The chemical problem here is to cover a greasy patch of strand and helix while also satisfying the exposed backbone of the loops beside it. The target is a dual specificity phosphatase catalytic domain-containing protein from Neopterygii, and the binder is a nanobody, numbered sequentially along its chain. All structures and binding effects here are computed and would need checking at the bench.

Target: MGNGVNKVLPGLYLGNFKDARDREQLARHNITHILSIHDSAAPLLQEMTYLCIPAADLPTQNLTQYFKESISFMHESRLKGEGCLVHCTGHG

Starting nanobody: QVQLVESGGGLVQAGGSLRLSCAASGSISGSLLVGWYRQAPGKQRELVAAILFGIMTFYADSVKGRFTLSRDNAKNTVYLQMNSLKPEDTAVYYCNVMSSGSYWGQGTQVTVSS

This is the structural model for those sequences.
Amino acid sequence: MGNGVNKVLPGLYLGNFKDARDREQLARHNITHILSIHDSAAPLLQEMTYLCIPAADLPTQNLTQYFKESISFMHESRLKGEGCLVHCTGHG
Amino acid sequence: QVQLVESGGGLVQAGGSLRLSCAASGSISGSLLVGWYRQAPGKQRELVAAILFGIMTFYADSVKGRFTLSRDNAKNTVYLQMNSLKPEDTAVYYCNVMSSGSYWGQGTQVTVSS
């Protein structure tokens, strides 16, 4: 149950859509920010702060325009001593 | 997924080196994550090395200092240089690209003999 996400930095996690809905895992890692990347990205959990990036379902999708905003979003949670989950639809 | 092709695996003695390549059929420089996972028999797939948001490089503790991730954007290719290989590094290595979805190659076998 607690093994769904991959920690890549203090306060930064990679996961899938299942992980993004798993309130117990999110709470265990003190995750308060969710960066969601998919074509229908939208906030799901009311208690979380979201950055939703609409992206085409293509392996060559260029997301460079979102990199700065994404890094800033992650930095916001880390400044508070909280965690950020980054996920897409098919990671897992 | 015909868009990612791994190569460079093989059989090598402990202490040896291999260089894995992942050739993509198109640009991957705009992808959220580009990296390598591995899966040993009977174990879960684990993240080995990755570039996130084009600039942030991660290495698993078990490979840090021995493995180096790099890429050549002109060739749409990601490399994993593996030095000082150990029998514990034996696994199938998969290239991974994360954008709106997660895309995987077919894997390349690395076998390190003692």

The first candidate makes S29H and L32F in CDR1, where S29 grazes the target's T64 and F67, and L32 rests on its I37. The binder is likely tighter than the starting design, so both edits enter the current lead. H29 stays peripheral, while F32 extends to the target's V86 and C88. Fuller coverage of this hydrophobic surface may help, though neither edit is tested alone.

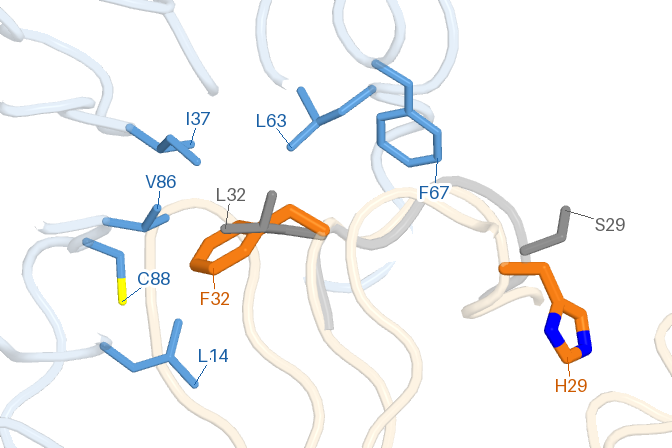
L32F and S29H near target I37, V86 and C88, with old side chains gray, new ones orange and target residues blue. Dashes in these pictures mark polar contacts in a single prediction; the text follows the consensus of the predictions, so the two can differ.

Next come M56F in CDR2 and S100N in CDR3. M56 touches the target's M74, and S100 hydrogen-bonds to the backbone of its A56, D57 and T89. Following these edits, the complex is predicted to be about as stable, and neither is kept. F56 adds the target's L9 and I71, but N100 loses the T89 bonds, so the effects may cancel.

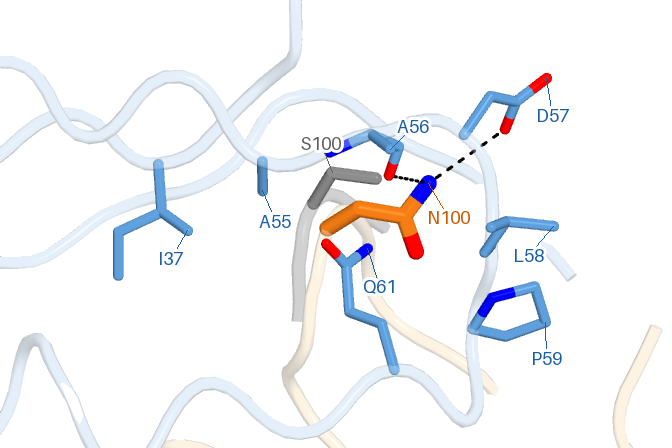
S100N beside target A55, A56 and D57.

S99R replaces a CDR3 serine that only skims the target around L58 and P59. This variant is expected to engage more strongly and becomes the current lead. The arginine lies along the target's Q61 and hydrogen-bonds to the backbone of L58, P59 and Q61. Its guanidinium probably suits the loop's exposed carbonyls.

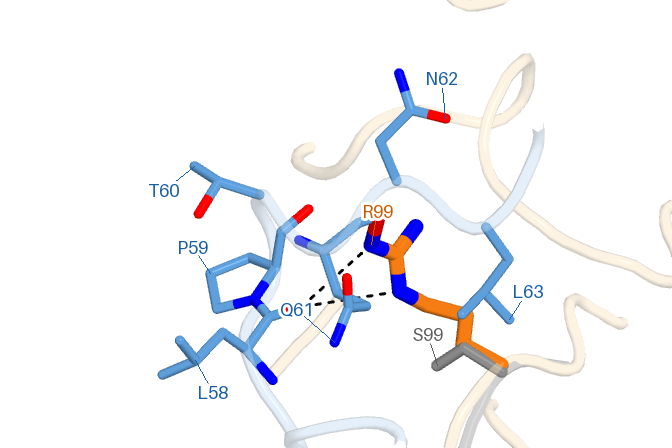
S99R beside target L58, P59 and Q61.

F32Y adds a hydroxyl to the ring touching the target's I37, V86 and C88. Predicted binding stays put, and F32 remains. The tyrosine hydrogen-bonds to the target's S70 and meets L63 and F67 but leaves V86 and C88, apparently an even trade.

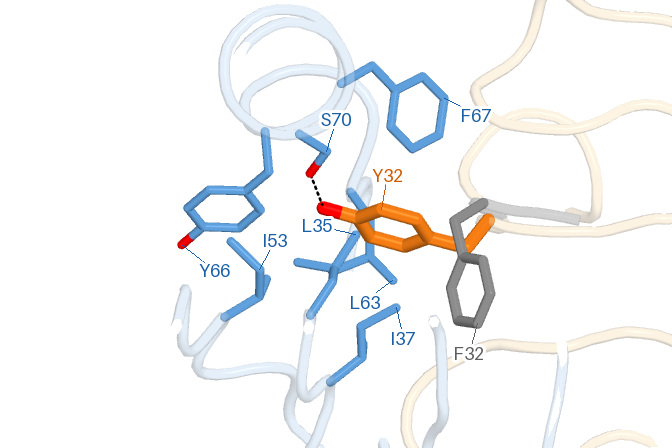
F32Y among target I37, L63, F67 and S70.

G54F and R99Y alter a CDR2 glycine that brushes the target's F67 and the arginine bonded to its loop. When they are introduced, the modelled complex is weaker, and both are dropped. F54 reaches the target's T64 and F67, but Y99 makes only glancing contact. The lost hydrogen bonds are a plausible cause, although replacing the glycine could also matter.

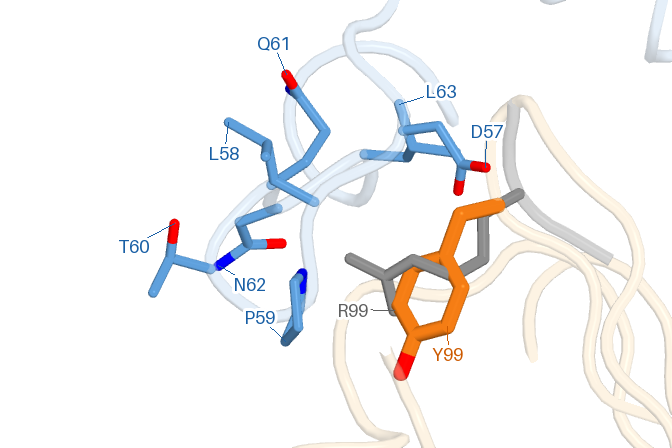
R99Y beside target L58, P59 and Q61.

L52T and G54M both fall in CDR2, where L52 leans on the target's L14 and G54 sits near its F67. The predicted consequence is a large loss, so the current lead stands. T52 falls out of contact, while M54 meets the target's T64 and F67. Either shortening the leucine or crowding the glycine's position could be responsible.

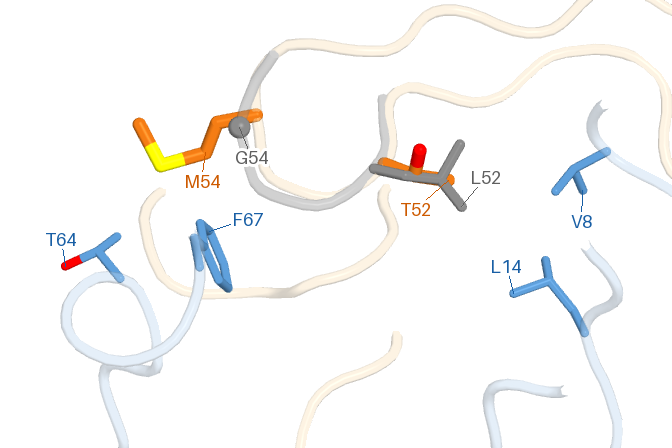
L52T and G54M with target V8, L14, T64 and F67.

S31Y is now paired with S100N. S31 grazes the target's F67, and S100 bonds to the backbone of its A55 and T89. The binder is likely tighter, and this candidate becomes the current lead. Y31 remains marginal, while N100 hydrogen-bonds to the target's D57 and this time keeps the T89 backbone bonds. That may explain the difference from the earlier S100N pairing, but the tyrosine could share the credit.

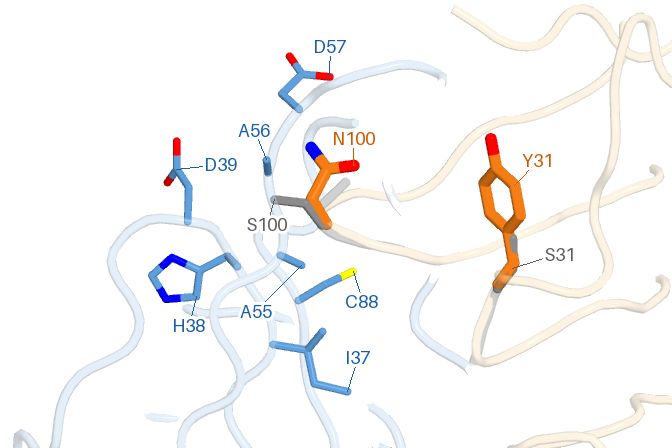
S100N and S31Y, with target A55, A56 and D57 among the residues drawn.

L33A trims the CDR1 leucine resting on the target's L14. Following this edit, the computed complex is much less stable, so L33 stays. Alanine cannot reach the target, and the binder's N100 also loses a bond to T89. The leucine's modest contact seems to provide important hydrophobic cover.

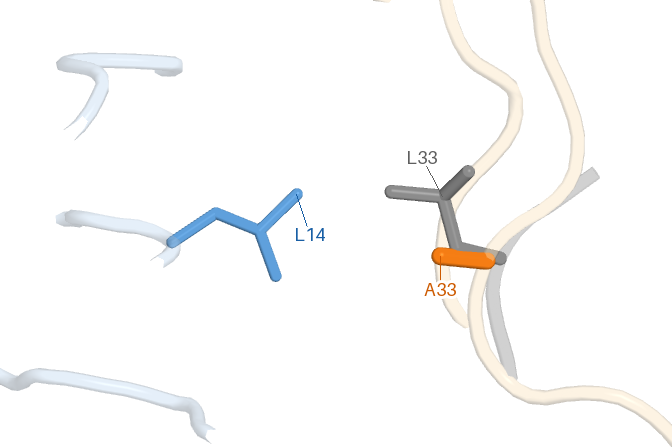
L33A opposite target L14.

F53I comes with G101L. F53 in CDR2 sits between the target's strand residues L35, I37 and V86 and its helix from F67 to M74, while G101 in CDR3 skims C88 to G90. The variant is predicted to engage far less strongly and is discarded. I53 keeps part of the helix but loses the strands, and L101 adds little. An underfilled pocket is a likely cause, though the leucine may contribute.

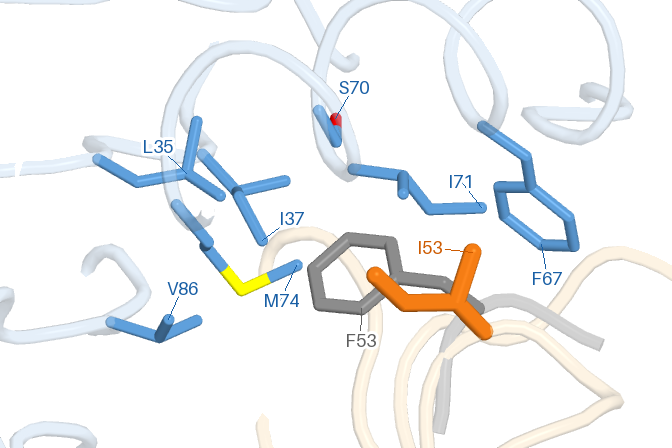
F53I among target L35, I37, F67, I71, M74 and V86.

F32M and F53W change neighboring rings, F32 against the target's I37, L63, V86 and C88, and F53 between its strands and helix. Predicted binding goes down sharply, and both phenylalanines stay. M32 leaves the target's V86 and C88, W53 loses I37, and the binder's N100 loses its T89 bonds. Shape seems to matter beyond hydrophobicity, though the edits cannot be separated.

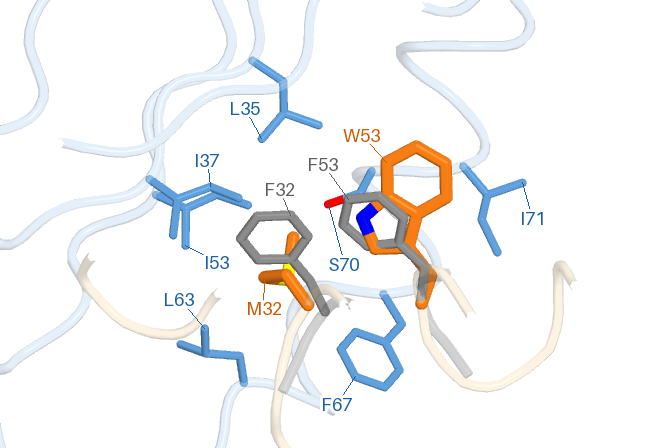
F53W and F32M around target L35, I37, L63 and F67.

G30L and R99H act on the same target loop. G30 in CDR1 makes a backbone-to-backbone hydrogen bond with its L63, and R99 bonds to its L58 backbone. With both introduced, the modelled complex is much weaker, and neither is retained. L30 touches the target's N62 but loses the L63 bond, while H99 bonds to Q61 instead of L58. Either change could loosen the hold on this loop.

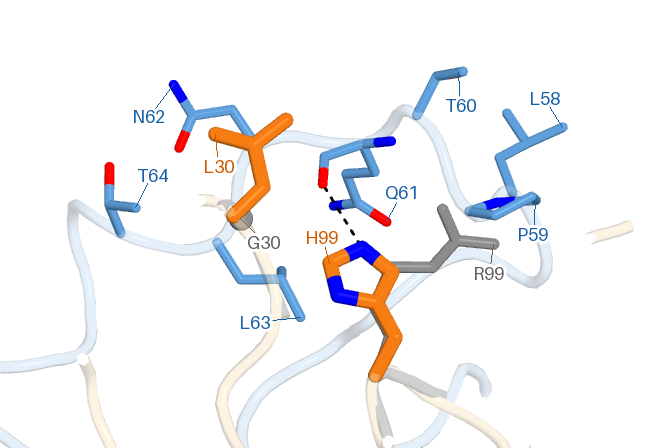
R99H and G30L along target L58 to T64.

R99T and G101T replace the arginine lying on the target's Q61 and L63 and the glycine near its T89. The expected result is a large loss, leaving the current lead unchanged. Both threonines make only faint contact. T99 is presumably too short to bond to the loop, and T101 may add a cost of its own.

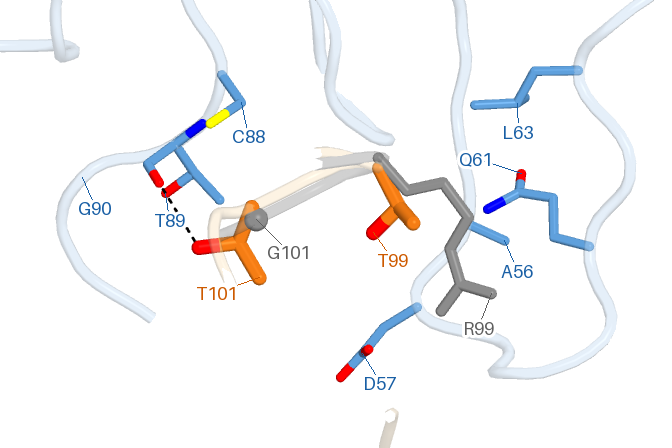
R99T and G101T with target Q61, L63, C88 and T89.

I55M and N100L alter a CDR2 isoleucine that brushes the target's I71 and the asparagine bonded to its D57. The binder is likely much looser, and the pair is rejected. M55 settles against I71, and L100 keeps the T89 backbone bonds but cannot hydrogen-bond to D57. A greasy side chain beside that carboxylate may be costly, though the methionine is not ruled out.

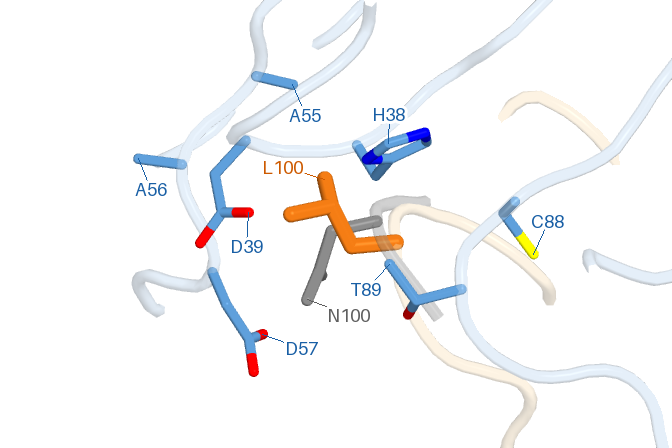
N100L near target H38, A55, D57 and T89.

Y103F removes the CDR3 hydroxyl that hydrogen-bonds to the target's D57. Following this edit, predicted stability is about equal, and Y103 is retained. F103 makes no lasting contact, which suggests that the tyrosine's bond adds little.

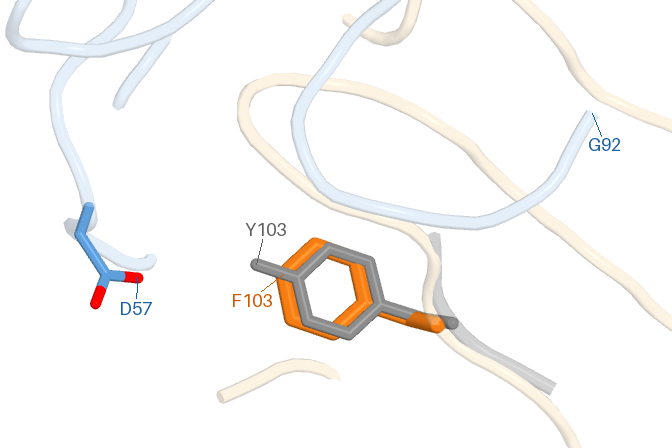
Y103F with target D57 and G92.

R99K exchanges one cation for another where the arginine bonds to the target's L58 backbone and touches Q61 and L63. The variant is predicted to engage far less strongly, so R99 stays. Lysine keeps those contacts and also bonds to the Q61 backbone, so the contacts do not explain the drop. Charge alone seems insufficient, and the flat guanidinium may matter.

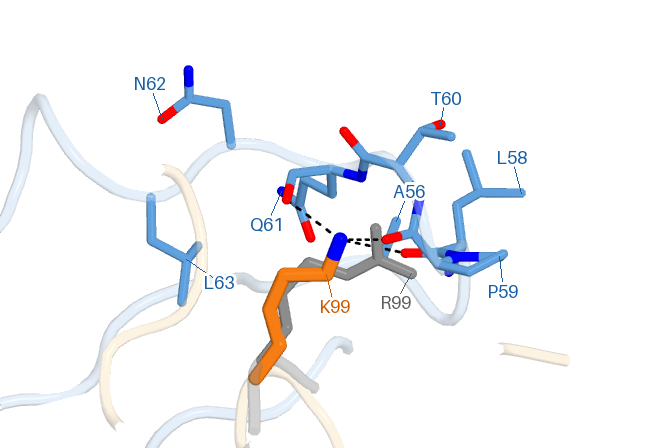
R99K beside target L58, Q61 and L63.

L52M and G101A change a leucine now just grazing the target's V8 and the glycine skimming its C88 to G90. Computed binding stays about level, and neither edit is adopted. M52 meets V8 more fully and A101 remains marginal, so these conservative changes appear tolerated together.

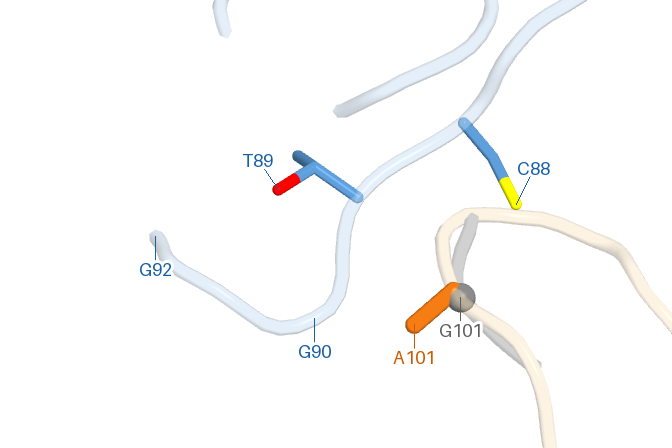
G101A beside target C88, T89 and G90.

The best design overall is the seventh candidate, carrying S29H, S31Y, L32F, S99R and S100N. It is predicted to bind far better than the start, with a confidently modelled interface.

Final nanobody: QVQLVESGGGLVQAGGSLRLSCAASGSIHGYFLVGWYRQAPGKQRELVAAILFGIMTFYADSVKGRFTLSRDNAKNTVYLQMNSLKPEDTAVYYCNVMRNGSYWGQGTQVTVSS

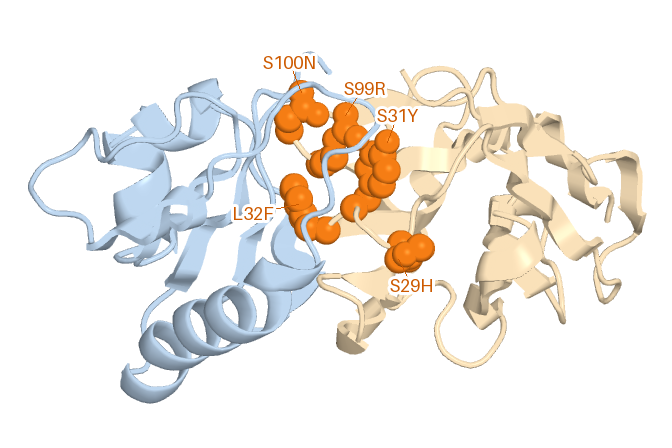
The final complex, target pale blue and binder pale orange, with side chains that differ from the start as orange spheres.

The predictions favor a closely fitted hydrophobic center. That means phenylalanine at binder position 53 between the target's strands and helix, phenylalanine or tyrosine at 32 over its I37, and leucine at 33 on its L14. On the polar side, they favor arginine at binder position 99 against the target's L58 to L63 loop and, less certainly, asparagine at 100 between its D57 and T89. The hydroxyl at binder position 103 looks dispensable.

The clearest edits to avoid are L33A and R99K, each predicted to be very costly alone. Paired edits also caution against reshaping binder position 53, putting threonine at 52 or leucine at 100, and replacing the glycines at 30, 54 and 101 with bulky side chains.